How does a binder cover exposed nonpolar side chains when charged ones lie right beside them? Nonpolar groups benefit from leaving water, while a buried charge needs a partner to replace the water it loses. This is the problem posed by our site on a bacterial 4Fe-4S ferredoxin-type domain-containing protein, where strands and loops present both kinds of group.

The target sequence is: MQLKMPWIDRALCKRELDCKAALNCKKKAFHVQPASMDEPGLAAEFPLIDLEECKRCGDCEKACANHAVKMI

The starting binder, a nanobody of 119 residues, is: EVQLVESGGGVVQPGGSLRLSCAASGSIRSDDNLAWYRQAPGKQRELVALIVGESHIHSADSVKGRFTISRVNAKDTVYLQMNSLRPEDTALYYCYMERYRRGRLYDYWGQGTLVTVSS

Predicted starting complex, target first:
């Protein structure tokens, strides 16, 4: 049986600095940084996920109101 | 720099099959993530199938068991095999790639290839 992994659907992600998936990750596997100056109008970069820290609990999928985090 | 060009779309009867191809103008790296998305008229673009690197494959529930994503790095090509097609599979299908460069994630989209499943 294969454990699912989190993945960011970039078509749905709004790139928010207060990413709820990141804030609700107990293992702190999500990393959110401010957007570069090259991308005016966007608050953050897409989140990066540290799969070595991730325990595959799925809380991030439930936390994202944009439904951009998918357990795959 | 990287351009993605889809082909293989067309009109097919329900229950039929199609194979979509996506040619990348640059080399596809083993650590690139590749996907197919689709968008039907009046609907939001949705993920159809994803391959993470070379090994982890995911398909949307609506196509699971019917569609298969694959990649052939030597040909710089991504495929979507679509079987048991239904009218609700009618959509514009997009090839998608994401690539990490110096800690930054870049995304690339194709123009789309139209699949029509007509009854």
């Amino acid at each position: 049986m294969q454990l699912k992994m989190p993945w960011i659907d970039r078509a749905l992600c709004k790139r928010e600095l207060d990413c709820k998936a990141a804030l609700n990750c107990k293992k702190k596997a999500f990393h959110v940084q401010p957007a570069s100056m090259d991308e005016p109008g966007l608050a953050a970069e897409f989140p990066l996920i540290d799969l070595e820290e991730c325990k595959r609990c799925g809380d991030c999928e439930k936390a994202c109101a944009n439904h951009a985090v998918k357990m795959i | 720099e990287v351009q993605l060009v889809e082909s293989g779309g067309g009109v097919v009867q329900p229950g039929g099959s199609l194979r979509l191809s996506c040619a990348a103008s640059g080399s596809i790296r083993s650590d690139d993530n590749l996907a197919w998305y689709r968008q039907a008229p009046g609907k939001q673009r949705e993920l159809v199938a994803l391959i993470v690197g070379e090994s982890h494959i995911h398909s949307a529930d609506s196509v699971k068991g019917r569609f298969t994503i694959s990649r052939v790095n030597a040909k710089d090509t991504v495929y979507l095999q679509m079987n048991s097609l239904r009218p609700e599979d009618t959509a514009l299908y997009y090839c998608y790639m994401e690539r990490y460069r110096r800690g930054r994630l870049y995304d690339y989209w194709g123009q789309g290839t139209l699949v029509t499943v007509s009854s």

Numbering runs sequentially along each chain and follows no antibody scheme. Nothing here is measured: the structures are predicted, and each outcome is inferred from how the modelled interface is rated.

At the start, the binder's CDR2 loop lies against target M5, W7 and I72, its CDR3 loop reaches target W7, R10 and L48, and its framework meets target W7, D9, A11 and L12. Each mutant is made from the best design so far, the parent sequence, and its replacements are carried forward only if it improves on that sequence.

## L50R/Y106H

Binder L50, in CDR2, rests against target W7 and I72, while Y106 in CDR3 grazes target R10. What follows from L50R/Y106H?

Predicted binding is weaker, and no reliable pose emerges. A charge may be unwelcome between two nonpolar side chains, although either replacement could contribute.

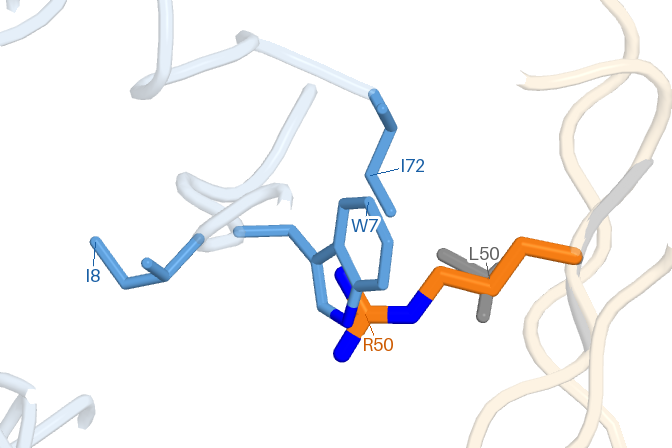
L50R is overlaid on the parent pose near target W7, I8 and I72, with the old side chain gray, the new one orange and target residues blue. In every panel, a dashed line is a polar contact in that particular model; the text goes by what most predictions agree on, which may be fewer bonds.

## L50N

Can an uncharged side chain of similar size, as in L50N, take over leucine's contacts with target W7 and I72?

This replacement is expected to reduce affinity. The binder's placement is uncertain, but a polar amide is probably a poor cover for that nonpolar surface.

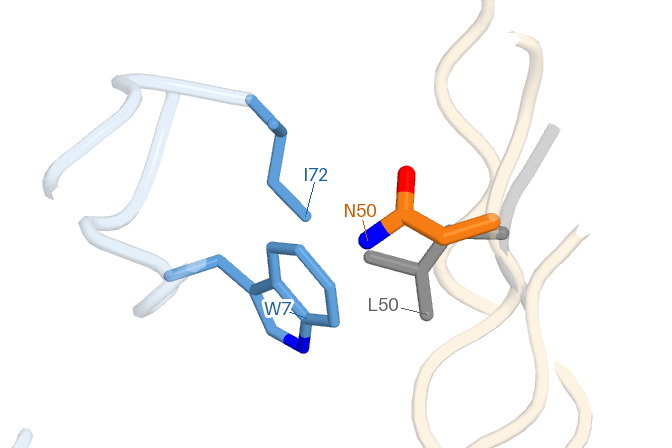
L50N is shown with target W7 and I72.

## H58D/R101S/R104T

In CDR2, H58 touches target I72, whereas R101 and R104 in CDR3 have no lasting contacts. How does H58D/R101S/R104T fare?

The predicted effect is negative, with no dependable pose. All three replacements make the binder more negative, which might suit the target's acidic loops poorly.

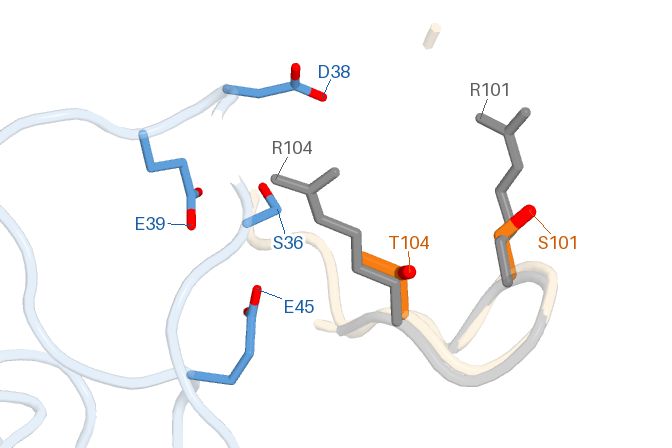
R104T and R101S are overlaid on the parent pose near target S36, D38, E39 and E45.

## H56I/H58W/L105Q

Binder H56 touches target M5 and I72 and hydrogen-bonds to target Q2 and the I72 backbone. Binder H58 also meets target I72, and L105 in CDR3 leans on target R10. What does H56I/H58W/L105Q do?

The modelled interaction gets stronger, and this mutant becomes the parent sequence. I56 keeps the nonpolar contacts without the hydrogen bonds, and W58 spans target K70 and I72. Q105 hydrogen-bonds to target R10 and the F46 backbone while touching F46 and L48. Elsewhere, binder Y96 gains contact with target W7. Broader packing and new polar partners may both help, but no single replacement can be credited.

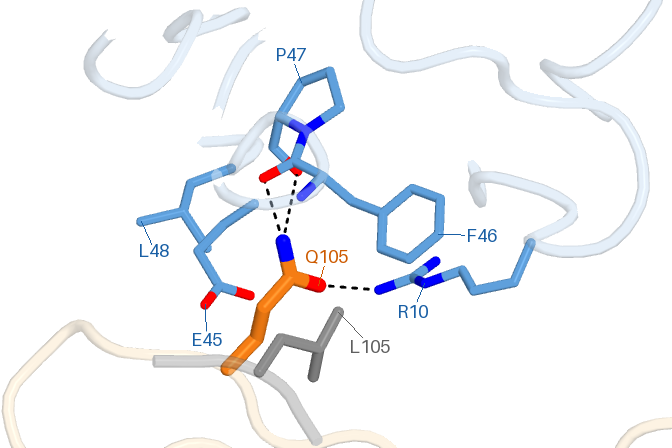
L105Q appears among target R10, F46 and L48.

## L50Q/D107W

In CDR3, D107 now forms a salt bridge with target R10 and touches F46, though it lies near the target's like-charged E45. With L50 still on target W7 and I72, what comes of L50Q/D107W?

Predicted binding weakens, and the pose is unresolved. Another amide at position 50 is a plausible cause, as is the loss of the salt bridge.

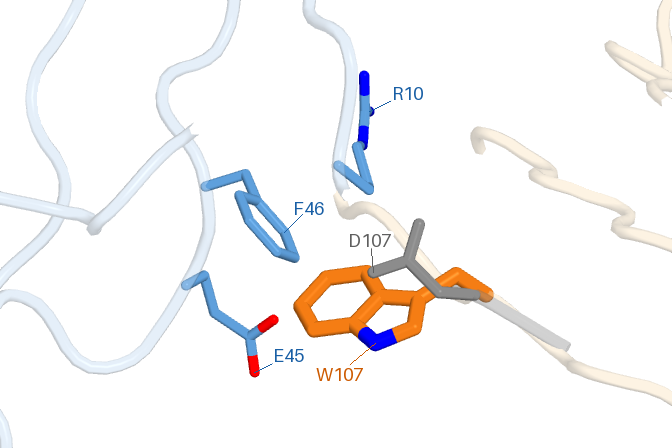
D107W is overlaid on the parent pose beside target R10, E45 and F46.

## L50W/V52F/E98Y

Binder L50 covers target W7 and I72, and V52 skims both along with target M5. E98, in CDR3, hydrogen-bonds to target W7 and pairs with the charge of R10. How do the three aromatic side chains of L50W/V52F/E98Y perform?

They are expected to reduce affinity greatly. No trustworthy pose remains, so crowding in CDR2 is only a guess, and the blame cannot be divided.

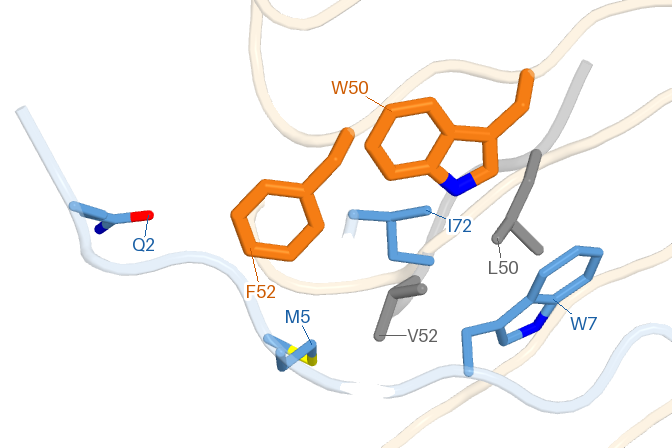
L50W and V52F are drawn with target Q2, M5, W7 and I72.

## I56G/D107N

Binder I56 lies on target M5 and I72, and D107 meets target R10 and F46. What should we expect of I56G/D107N?

The modelled interaction gets weaker and its geometry uncertain. Glycine removes a nonpolar side chain and asparagine removes the charge needed for a salt bridge, so either could matter.

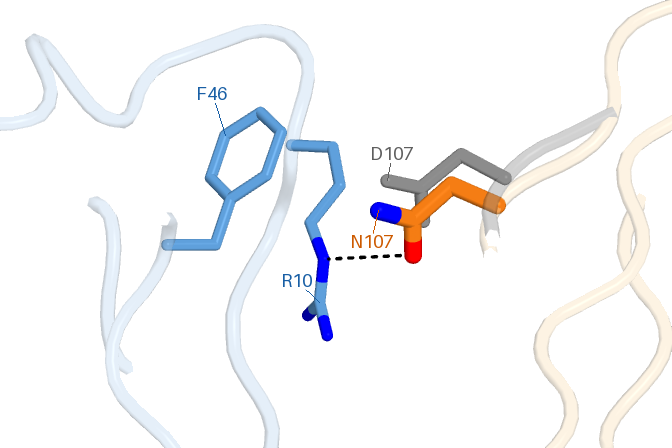
D107N is shown beside target R10 and F46.

## L50W/G103V/D107L

G103 in CDR3 only brushes target L48. With L50 against target W7 and I72, and D107 against target R10 and F46, where does L50W/G103V/D107L lead?

Predicted binding is far weaker, without a settled pose. Tryptophan at position 50 again accompanies a large loss, which suggests limited room there without proving it.

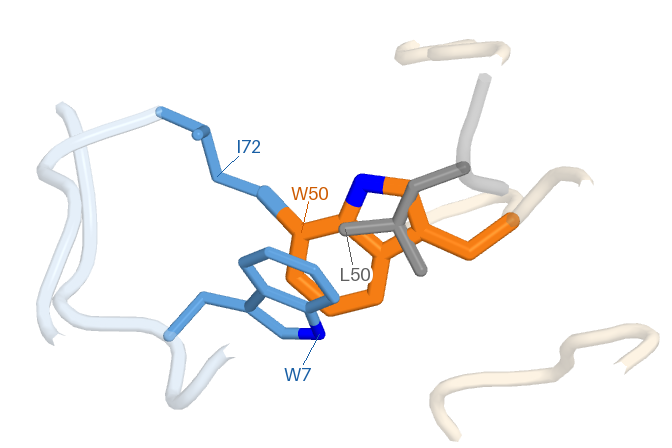
L50W appears with target W7 and I72.

## V52K

Binder V52 makes only glancing contact with target M5, W7 and I72. Does the longer side chain of V52K make a difference?

Predicted binding is essentially unchanged, so valine stays. K52 lies along target M5 and I72 and hydrogen-bonds to the I72 backbone. However, binder I56 loses target M5 and binder R104 loses a salt bridge to target E45, so gains and losses may cancel.

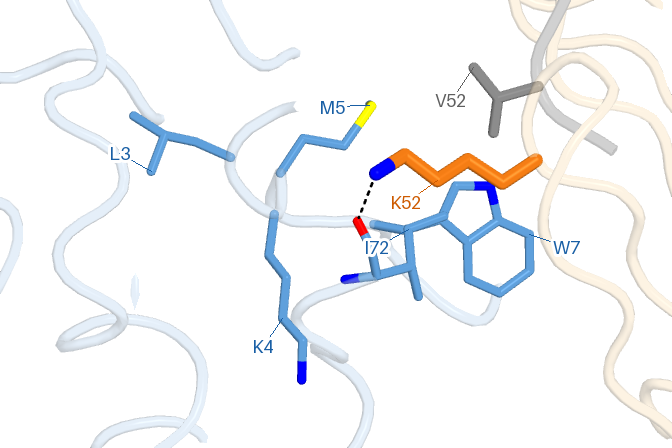
V52K is drawn near target M5, W7 and I72.

## Y100R

Y100 in CDR3 sits against target L48. What happens when Y100R exchanges its ring for a flexible, charged chain?

The replacement is expected to enhance affinity and joins the parent sequence. R100 still touches target L48 and adds a hydrogen bond to the target's I49 backbone. Arginine can pack with its stem while donating a bond from its tip, which may explain the gain, though other contacts also rearrange.

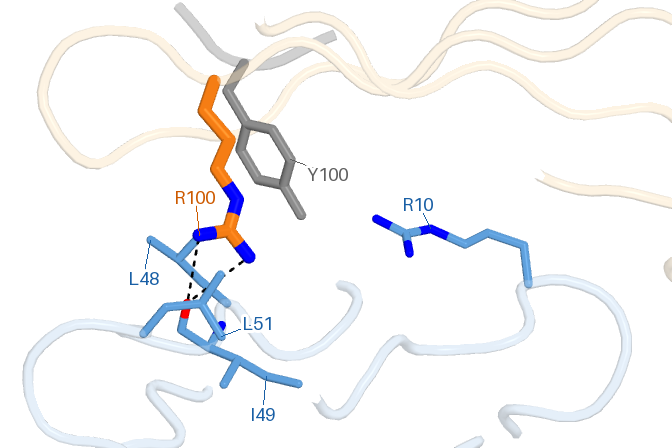
Y100R is shown with target R10, L48, I49 and L51.

## G103W

Binder G103 hardly reaches target L48. What does the large ring of G103W bring?

The predicted effect is neutral, and glycine is retained. W103 does settle against target L48, so an added contact need not improve the modelled interface.

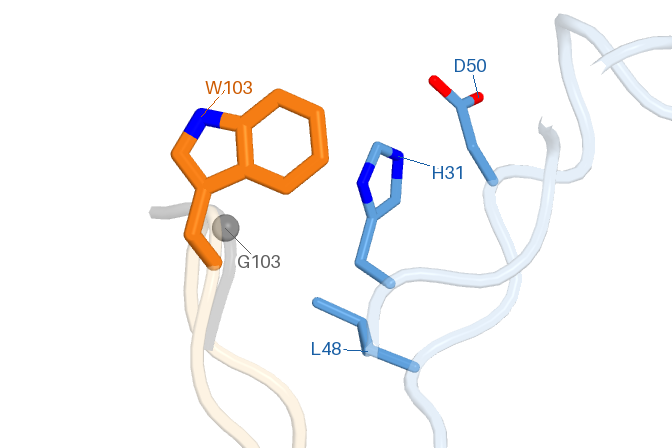
G103W appears beside target H31, L48 and D50.

## N33S/E98Y

N33 in CDR1 grazes target W7, while E98 hydrogen-bonds to that ring and forms a salt bridge with target R10. How does N33S/E98Y compare?

Predicted binding is stronger, and both replacements are carried forward. S33 now touches target W7 and hydrogen-bonds to it, while Y98 lies against target R10 with a hydrogen bond of its own. The pair seems to share out the work that glutamate did alone. E98Y also belonged to an earlier mutant that fared much worse, so a group's outcome cannot be assigned to each member.

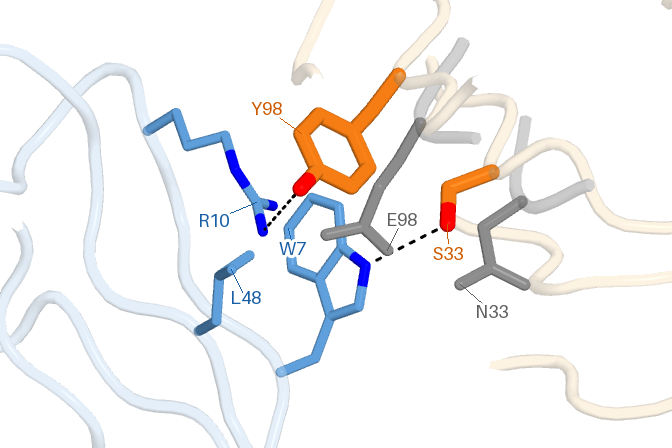
E98Y and N33S are drawn with target W7, R10 and L48.

## I56H/Y98E/Q105L

Binder I56 contacts target M5 and I72, Y98 holds target R10, and Q105 meets target F46 and L48. What if I56H/Y98E/Q105L restores the starting residues?

The predicted effect is negative. H56 regains a hydrogen bond to the target's I72 backbone and E98 its salt bridge, but L105 touches only target L48. The lost bond to the target's F46 backbone, or the missing tyrosine ring, may outweigh those gains.

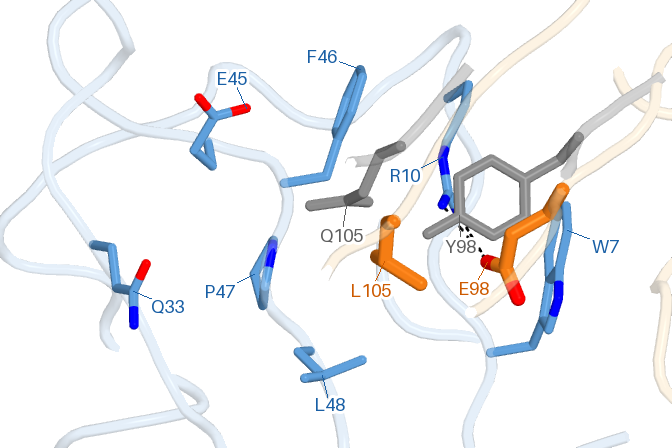
Q105L and Y98E are shown among target W7, R10, F46 and L48.

## L50W/Y96F/Y98S

Binder L50 touches target W7 and I72, Y96 in CDR3 also meets target W7, and Y98 bonds to target R10. What results from L50W/Y96F/Y98S?

The modelled interaction gets much weaker, and the binder cannot be placed reliably. Bulk at position 50 is again suspect, though serine may also be too short to reach target R10.

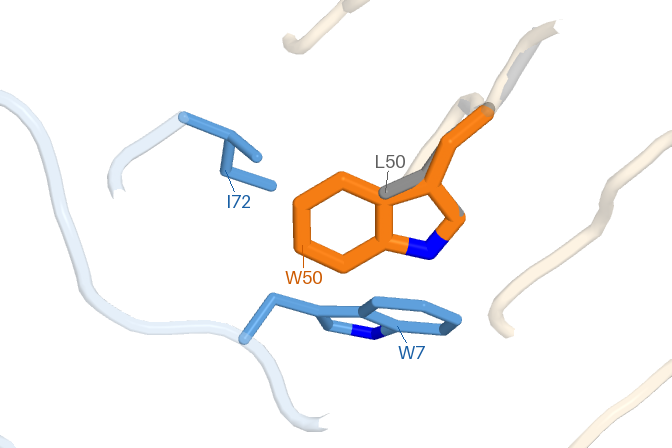
L50W is overlaid on the parent pose with target W7 and I72.

## Y96N

The ring of binder Y96 rests on target W7. How does the interface respond to Y96N alone?

Affinity is expected to fall. N96 makes no persistent contact with the target, suggesting that tyrosine's reach helps enclose target W7.

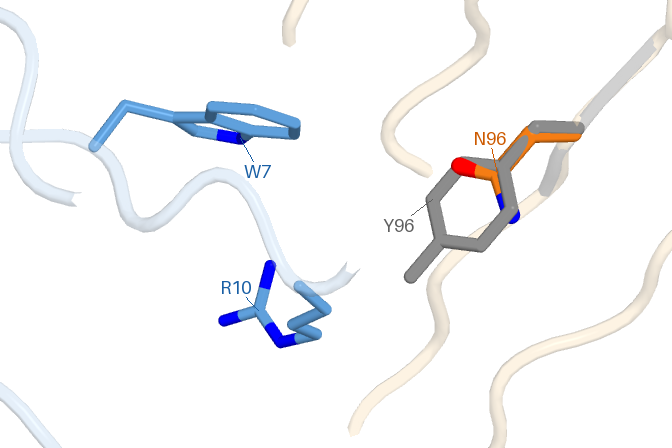
Y96N appears near target W7 and R10.

## L50P

Leucine at binder position 50 bridges target W7 and I72. Will the compact, nonpolar ring of L50P serve as well?

Predicted binding is much weaker. P50 touches target W7 but misses I72, and that tryptophan also loses its hydrogen bond to binder S33 and its contact with binder Y96. Proline is shorter and lacks a backbone NH, so it may disturb the surrounding structure too.

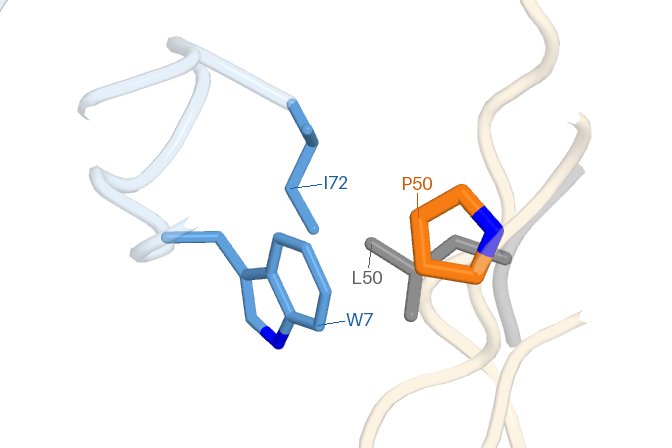
L50P is drawn with target W7 and I72.

## S33I/Y98W

Binder S33 hydrogen-bonds to target W7, as Y98 does to target R10. What happens when S33I/Y98W enlarges both?

The predicted effect is strongly negative, and the binder shifts on the target. I33 touches target W7 and I72 without a hydrogen bond, while W98 leaves target R10 for M5 and W7. Binder L50 loses target I72. The added bulk probably displaces the earlier fit, though the two effects cannot be separated.

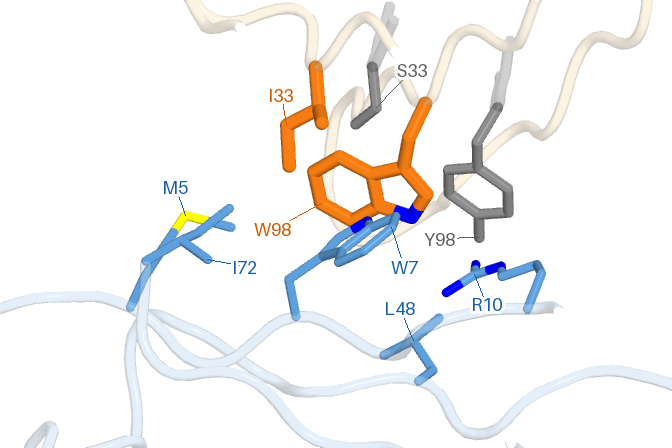
Y98W and S33I are shown with target M5, W7, R10 and I72.

## L50F/D107Y

Binder D107 now only skims target R10 and F46, while L50 remains on target W7 and I72. Where does L50F/D107Y leave us?

This mutant is expected to reduce affinity sharply, and it yields no clear pose. That fits a space too tight for an aromatic ring at position 50, although Y107 may contribute.

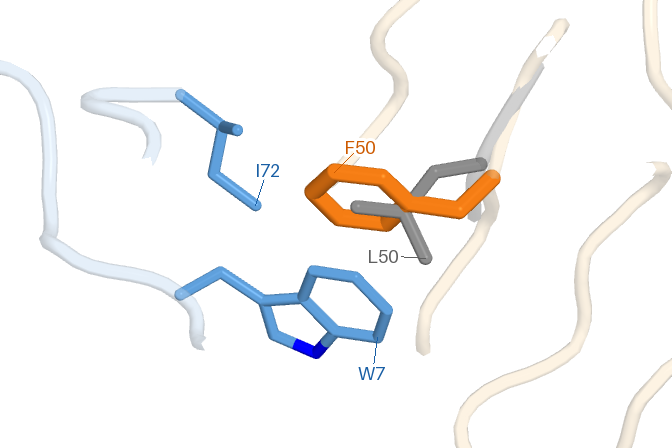
L50F is overlaid on the parent pose beside target W7 and I72.

## R100Y

In the current parent sequence, R100 lies against target L48. What does a return to tyrosine, R100Y, do?

The modelled interaction stays about the same, and arginine remains. Y100 also touches target L48, while binder Y98 loses its hydrogen bond to target R10. Arginine's earlier advantage may depend on its neighbours, since its bond to the target's I49 backbone is already absent here.

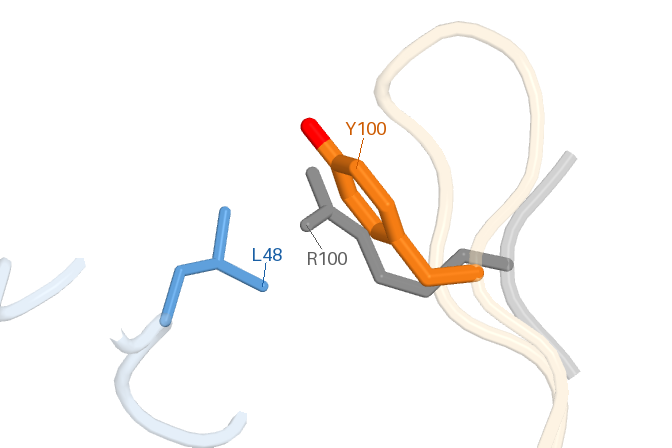
R100Y appears next to target L48.

## What this target asks of a binder

The best design carries N33S/H56I/H58W/E98Y/Y100R/L105Q. Its interface is modelled with confidence, and its predicted binding is far stronger than that of the starting nanobody.

Its sequence is: EVQLVESGGGVVQPGGSLRLSCAASGSIRSDDSLAWYRQAPGKQRELVALIVGESIIWSADSVKGRFTISRVNAKDTVYLQMNSLRPEDTALYYCYMYRRRRGRQYDYWGQGTLVTVSS

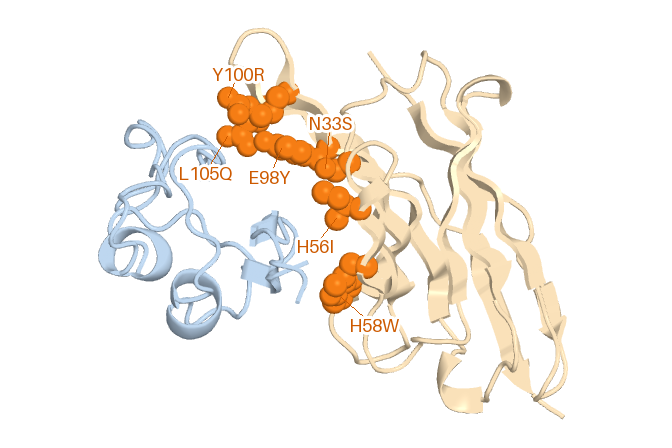
The whole final complex shows the target in pale blue and the binder in pale orange, with side chains that differ from the start as orange spheres.

The predictions favor a closely fitted cover over target W7 and I72, centred on leucine at binder position 50. Around it, binder L47, V52 and Y96 meet target W7, and the small S33 supplies a hydrogen bond. Nonpolar I56 and aromatic W58 extend the cover across target M5, K70 and I72.

On the target's loops, the favored side chains both pack and hydrogen-bond: binder Y37 with target D9, Y98 with target R10, and Q105 with the target's F46 backbone. Position 100 accepts arginine or tyrosine against target L48. The residues at 33, 56, 58, 98 and 105 arrive in groups, so their individual contributions remain uncertain.

Above all, the predictions argue against replacing L50. Asparagine and proline each weaken the modelled interaction alone, and every combination with a charged, polar or aromatic residue there does too. They also disfavor shortening Y96 to asparagine or enlarging positions 33 and 98 together, and they show no benefit from the extra contacts of K52 or W103.